An antibody Fv against a Rikenella lipocalin family protein

The binder covered a surface made mostly of beta strands, where hydrophobic and aromatic side chains lay among many acidic ones, with loops and a little helix alongside. The target was a lipocalin family protein from an uncultured Rikenella species, possibly one domain of it.

Target sequence: MTWEVYKTYYADEEGSEWDDEYGVAAGCQSFLIITANGTGAMEDIDEGNKHTTSFTYEIESGYVTITDSYGDTERWTVKSLTDKGLVLESICGNETLAIYYKRIK

Starting Fv: VH: EVQLVESGGGLVQPGGSLRLSCAASEITISDYNMRWVRQAPGKGLEWVSDIRPSGSIYYADSVKGRFSISRDNSKNTMYLQMSDLRAEDTAVYYCARGLSKLGFTKEVWGQGTTVTVSS VL: DIQMTQSPASLSASVGDRVTISCQASQDVDFRLNWYQHKPGRAPKLLIFDASKRQTGVPSRFSGSGSGTHFTLTISSLQPEDIATYYCLQEGSYPPTFGGGTKVEIK

Modelled complex:
């Protein structure tokens, strides 16, 4: 499955911000790629240059846990999952981040 | 509002010791890479040490064997124990919390604490 | 260790100018290159990570490009508040290493 970022939300004690400057027209594409075997990648395309960062993941009820190449883990709440959309959320202290994805494949 | 606050800097003689603290408020450090960076007077930024969420620790060659990084997640605080201090360790010391793994967060820096090593 | 050579060491430009700063790595760091803004008496601020990605809240006039050993930071229209020293940092391997900095001033 491949998901593309179309907007993000960030909030802290100082305020909140939406960012919707993603996609081909914006020149900034970010993808989340999930395979069935517990592997995944982030892929970014900026001005035609592609960057790929690999990770492993585990799905728990309502959560995705990402593990990077250093063995560091990070847990994300699956706020929404449909056939067309995914929303991952992180709330830590007074920080809230939400990443809004649309399904590509 | 200040989200990371360094403390413990001061004037110390060569060969002395100091413990720096990096206390977080309103943000959490437990799942993040934490970092010390310093800037000597008239110089650029220099990486000093990292402590990763996994517990892996890394040091610049210039400080290995003399500095010890640690964290206490229950106190939301990182430390730098500095020993056998030398004149070249004189700098402003910054702590920083790295980005989340999926990105789209902010890297957070403290305002720094000054260490002066002088006779 | 990977050496980072940054150029120019300083520059002066007018408000509205396009400014470009270069960073050269002694070894391939892939895309693991960050750009920082540092104003005297202030904390350093991350602008760009992974060569080209803007941190949340960074103005769109800042952009980064490059991979491997050559990277650039561009300010498309310099503003008065952009007076600072700019540093690159490679994170391709430990130890992470900073460039020497580029001091940007307004004419």
């Amino acid at each position: 499955m491949t998901w593309e970022v179309y907007k993000t939300y960030y909030a802290d004690e100082e305020g909140s911000e939406w960012d919707d400057e993603y996609g081909v027209a914006a020149g900034c594409q970010s993808f989340l790629i999930i395979t069935a075997n517990g592997t995944g990648a982030m892929e970014d395309i900026d001005e035609g240059n592609k960057h790929t960062t690999s990770f492993t993941y585990e799905i728990e009820s309502g959560y995705v846990t990402i593990t990077d190449s250093y063995g560091d883990t990070e847990r994300w709440t699956v706020k929404s999952l449909t056939d067309k959309g995914l929303v991952l959320e992180s709330i830590c202290g007074n920080e809230t981040l939400a990443i809004y994805y649309k399904r590509i494949k | 509002e200040v989200q990371l606050v360094e403390s413990g800097g001061g004037l110390v003689q060569p060969g002395g010791s100091l413990r720096l603290s990096c206390a977080a408020s309103e943000i959490t450090i437990s799942d993040y890479n934490m970092r010390w960076v310093r800037q000597a007077p008239g110089k650029g930024l220099e990486w000093v040490s990292d402590i990763r969420p996994s517990g892996s620790i890394y040091y610049a060659d210039s400080v290995k064997g003399r500095f010890s990084i640690s964290r206490d997640n229950s106190k939301n605080t990182m430390y730098l124990q500095m020993s056998d201090l030398r004149a070249e360790d004189t700098a402003v010391y910054y702590c920083a919390r790295g980005l989340s793994k999926l990105g789209f967060t902010k890297e957070v820096w403290g305002q720094g604490t000054t260490v002066t090593v002088s006779s | 260790d990977i050496q980072m050579t940054q150029s120019p060491a300083s520059l002066s430009a007018s408000v509205g100018d396009r400014v470009t700063i270069s960073c050269q790595a002694s070894q391939d760091v892939d895309f693991r290159l960050n750009w920082y803004q540092h104003k005297p008496g202030r904390a350093p601020k991350l602008l760009i990570f992974d060569a080209s990605k803007r941190q949340t809240g960074v103005p769109s006039r800042f952009s980064g490009s490059g991979s491997g050993t050559h990277f650039t930071l561009t300010i498309s229209s310099l503003q008065p508040e952009d007076i600072a020293t700019y540093y690159c940092l490679q994170e391709g391997s430990y130890p992470p290493t900073f460039g020497g900095g580029t001091k940007v001033e307004i004419k």

Numbering is sequential along each chain. Binder residues are marked VH or VL, and their contact partners belong to the target. All structures and outcomes came from computer prediction, not from experiment. Each step was made on the best design so far and compared with it.

The first step combined VH N33I (CDR-H1), VL F31N (CDR-L1) and VL G92Y (CDR-L3), and predicted affinity increased. VL N31 kept the phenylalanine's contact with target H51 but lost T52, while neighboring VL D30 gained a hydrogen bond to H51. VH I33 only grazed D72, and VL Y92 made no lasting contact. A more polar loop may have suited the histidine, though no substitution was isolated. All three were carried forward.

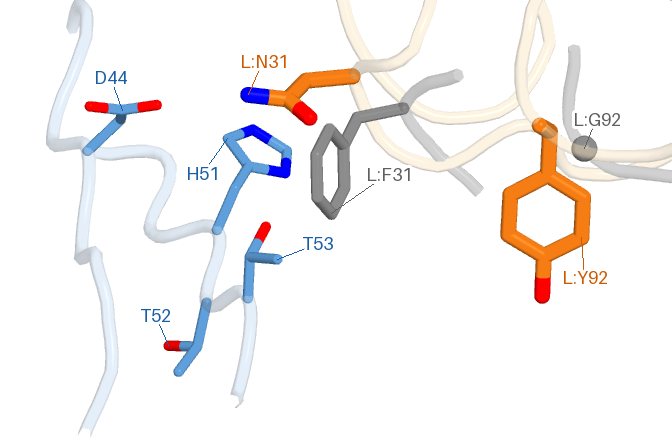
VL F31N and G92Y with target D44, H51, T52 and T53; old side chains are gray, new ones orange and target residues blue. Each close-up shows one of several predicted models, with close polar atoms joined by dashes; only those that persist from model to model count as bonds in the text.

With VH K106I (CDR-H3) and VL D30F and R32N (CDR-L1), predicted binding was weaker. VH I106 still lay against target Y10 but could not replace the lysine's salt bridge to D12. VL F30 likewise touched H51 without the aspartate's hydrogen bond, and VL N32 hardly reached it. Losing these polar links was a plausible cost.

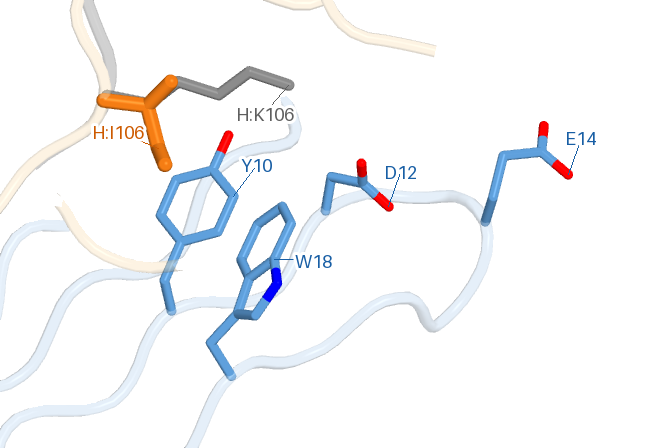
VH K106I with target Y10, D12, E14 and W18.

VH F104M (CDR-H3) together with VL R32Y was strongly disfavored by the calculation. The phenylalanine had rested against target V5, T8, Y22 and I99; methionine kept T8 and Y22 and reached L97, but lost the other two. VL Y32 added a hydrogen bond to H51. A flexible chain probably filled this largely hydrophobic patch less well than a flat ring.

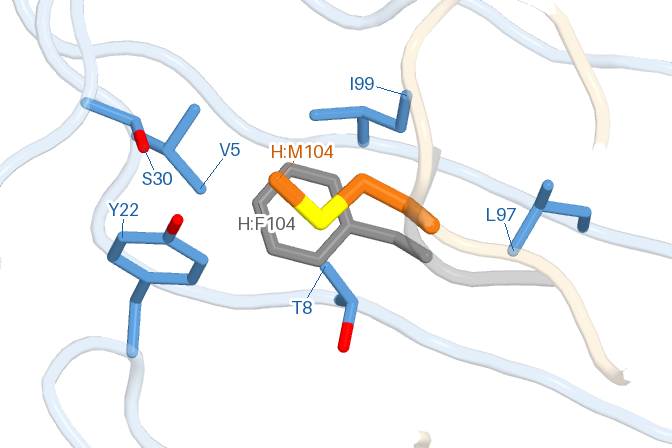
VH F104M with target V5, T8, Y22, L97 and I99.

Next came VH P53K (CDR-H2) and K106R, which were predicted to impair binding. VH K53 stayed against target D72 and formed a salt bridge to E74, but VH K101 lost its own to D72. VH R106 gave up D12 and only brushed Y10. Adding positive charge thus seemed to trade away existing pairs.

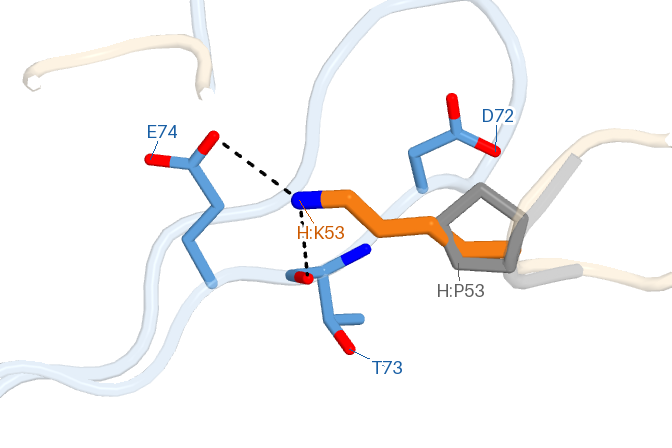
VH P53K with target D72, T73 and E74.

Predicted affinity decreased sharply with VH L102W (CDR-H3) and VL Y94V (CDR-L3). The leucine had nestled among target M42, I66, W76 and I99. Tryptophan reached F55 but lost I99, and may have been too bulky for this pocket. Meanwhile, the smaller VL V94 lost the tyrosine's contact with Y70.

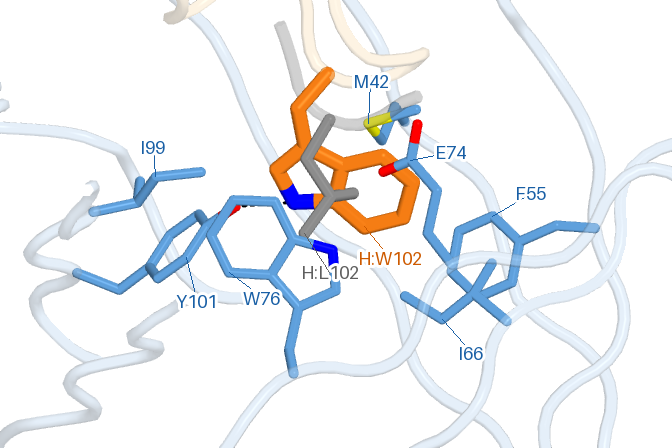
VH L102W with target M42, F55, I66, W76 and I99.

The combination of VH R52N (CDR-H2), VH L102N and VL Y94I was predicted to impair binding severely. No reliable binding arrangement emerged, so the new contacts were unknown. The substitutions removed an arginine paired with target D68 and D72, the pocket-filling leucine, and the ring against Y70. Any of these could have mattered.

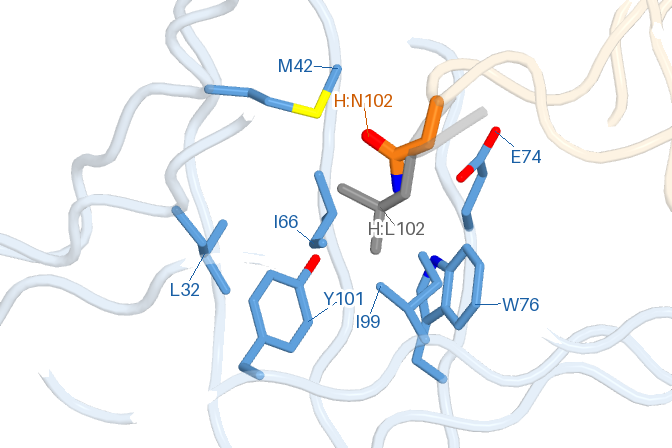
VH L102N with target M42, I66, W76 and I99.

When VH S54Y (CDR-H2) was paired with VL Y94R, predicted binding was much weaker. The serine had hydrogen-bonded to target D72 through both backbone and side chain. Tyrosine lost both bonds and made one to T73, suggesting a poor fit against this loop. VL R94 scarcely touched Y70.

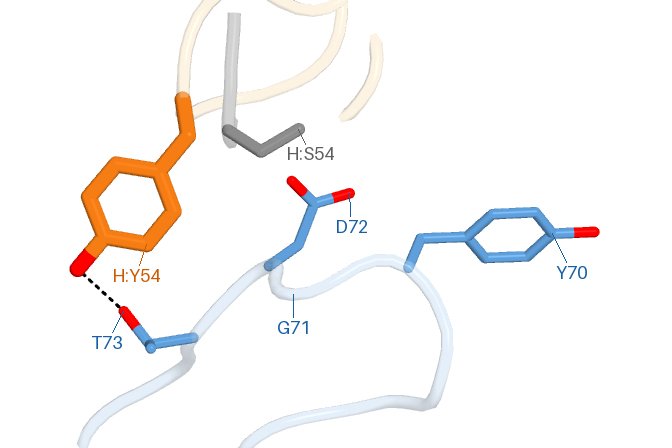
VH S54Y with target Y70, G71, D72 and T73.

The calculation disfavored VH G103N (CDR-H3) with VL Y94H. The glycine had lightly touched target L97 and I99, whereas asparagine grazed M42, and VL H94 lost Y70. Glycine permits unusual backbone angles, which may have helped position its two hydrophobic neighbors.

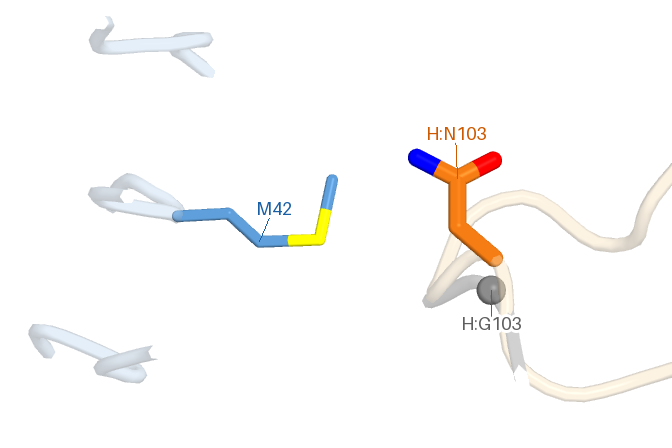
VH G103N with target M42.

For VH G98I and S100L, both in CDR-H3, predicted affinity increased. Direct contacts explained little: VH position 98 had no stable partner before or after, and VH L100 brushed only target E74, where serine had also brushed W76 and L97. However, the Fv shifted. VH D31 met C92, VH Y32 hydrogen-bonded to E95 and VH K101 reached W76, while some contacts with D68, N94 and E95 disappeared. The larger side chains may have reshaped the loop. Both were carried forward.

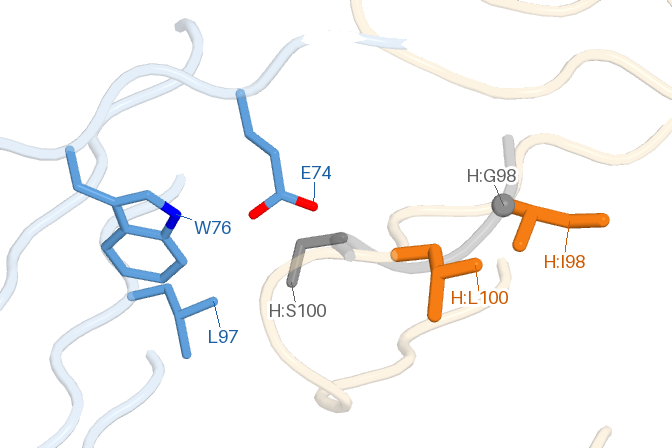
VH S100L and G98I with target E74, W76 and L97.

VH E26D (CDR-H1), VH K101F (CDR-H3) and VL N31L made predicted binding far weaker. VH D26 preserved the hydrogen bond to target N94, and VL L31 added D46 to its H51 contact. VH F101 kept W76 and reached L97, but lost E74 and the lysine's hydrogen bond to S90. The recently gained C92 and E95 contacts also vanished, so the rigid ring may have disturbed its surroundings.

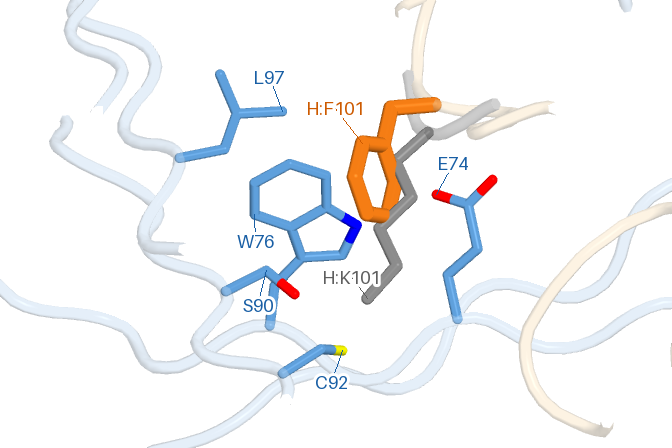
VH K101F with target E74, W76, S90, C92 and L97.

After VH K101L and VL D30E, predicted affinity was essentially unchanged. Leucine also lost the bond to target S90, but retained E74 and W76 and added L97. VL E30 touched H51 without hydrogen-bonding to it. The lysine's charge therefore appeared dispensable in this setting. Neither substitution was kept.

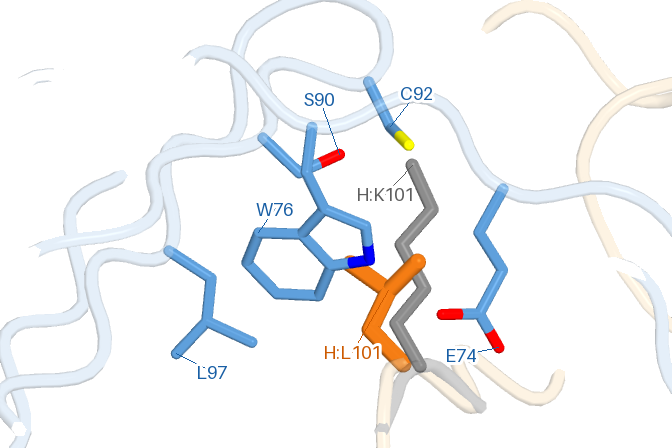
VH K101L with target E74, W76, S90, C92 and L97.

Combining VH K101L with L100S and T105Y, all in CDR-H3, was predicted to impair binding. VH L101 made the same contacts as in the previous step, VH S100 grazed target E74 as leucine had, and VH position 105 remained without a steady partner. The contacts offered no clear cause; an effect of VH position 100 or 105 on loop shape was possible.

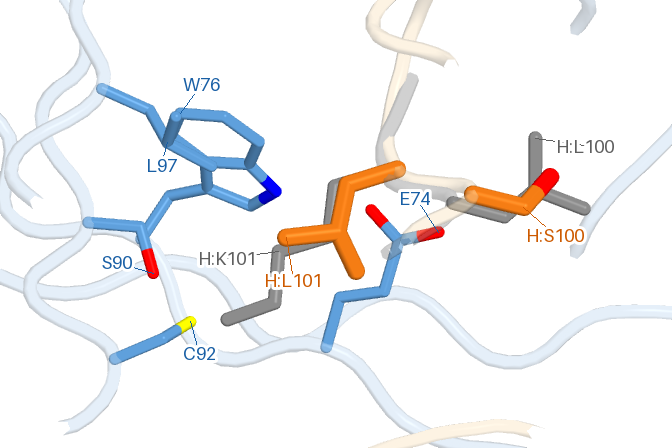
VH K101L and L100S with target E74, W76, S90 and L97.

VH L99Y (CDR-H3) and VL F49Y (framework) left predicted binding about the same. The leucine had only skimmed target Y10, whereas VH Y99 lay against E95 and L97. VH K101 lost its bond to S90, perhaps offsetting that gain, and VL position 49 still had no lasting contact. Neither was retained.

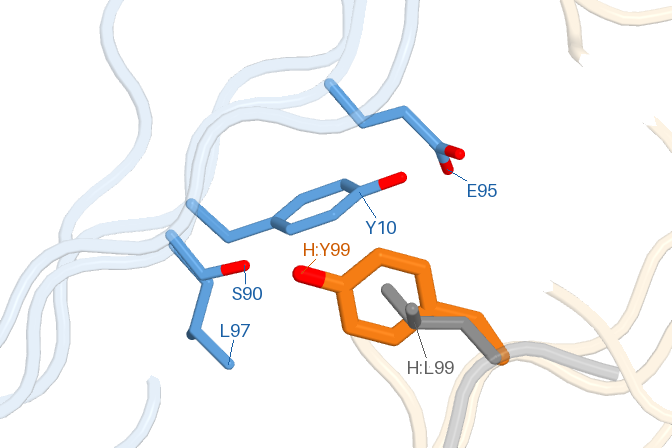
VH L99Y with target Y10, S90, E95 and L97.

Predicted affinity decreased with VH S54T, L99M and K106W. Threonine preserved both hydrogen bonds to target D72 but lost the serine's bond to the Y70 backbone. VH M99 reached L97, and VH W106 exchanged Y10 for W18. VH F104 also lost Y10, and VH Y32 its bond to E95, so several small losses may have added up.

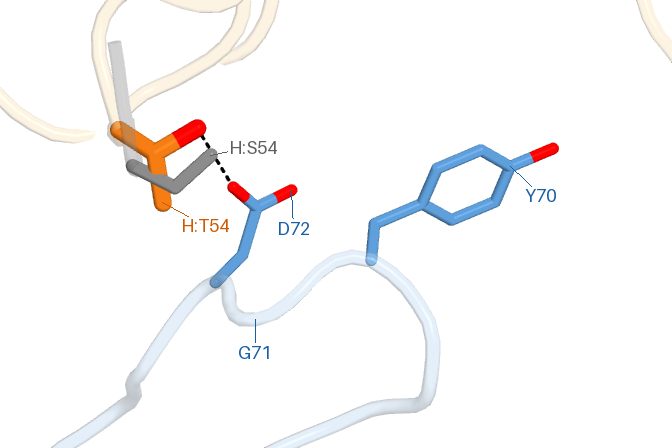
VH S54T with target Y70, G71 and D72.

The calculation was indifferent to VH Y32F (CDR-H1), Y58E (CDR-H2) and L100I. Lacking a hydroxyl, VH F32 traded the hydrogen bond to target E95 for contact with C92. VH E58 lost a faint touch on Y70, and VH I100 brushed E74 much as leucine had. These exchanges seemed tolerated but were not kept.

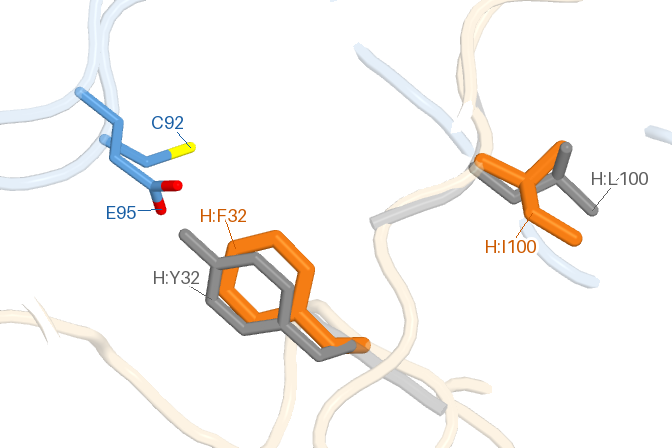
VH Y32F and L100I with target C92 and E95.

With VH E26R, R97V (CDR-H3) and K106W, predicted binding was weaker. VH R26 removed a like-charge approach to target E13 but lost the hydrogen bond to N94, and VH V97 lost the salt bridge to E95. VH W106 hydrogen-bonded to Y10 and touched E95, apparently without compensating.

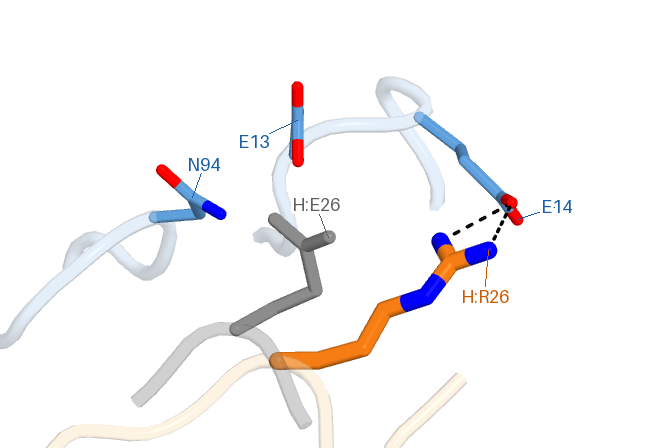
VH E26R with target E13, E14 and N94.

The best design overall carried VH N33I, G98I and S100L with VL F31N and G92Y. Its predicted binding was far stronger than at the start, and its interface was modelled with confidence.

Final Fv: VH: EVQLVESGGGLVQPGGSLRLSCAASEITISDYIMRWVRQAPGKGLEWVSDIRPSGSIYYADSVKGRFSISRDNSKNTMYLQMSDLRAEDTAVYYCARILLKLGFTKEVWGQGTTVTVSS VL: DIQMTQSPASLSASVGDRVTISCQASQDVDNRLNWYQHKPGRAPKLLIFDASKRQTGVPSRFSGSGSGTHFTLTISSLQPEDIATYYCLQEYSYPPTFGGGTKVEIK

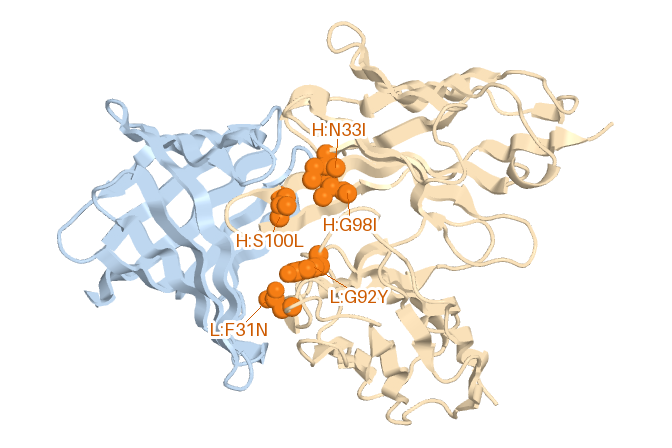
The final complex, with the target pale blue, the binder pale orange and side chains that differ from the start as orange spheres.

Because substitutions always came in groups, the lessons for single positions were inferences. The predictions favored a hydrophobic CDR-H3 tip: leucine at VH 102 for target M42, I66, W76 and I99, glycine at VH 103, and phenylalanine at VH 104 for T8, Y10, W18, Y22 and L97. They also favored branched aliphatic residues at VH 98 and 100, while VH 101 accepted lysine or leucine.

Around that core, the predictions favored VH R52 and a small hydroxyl-bearing VH S54 at target D72, VH R97 at E95, and polar VL residues 30 and 31 at H51. VL K53 paired with D44 in the best design but was never varied. Every step replacing VH K106, beside Y10, or VL Y94, against Y70, was disfavored. The calculations argued against bulky rings at VH 54, 101 and 102, against a polar residue in the leucine pocket, and against assuming that more positive charge would suit this acidic target.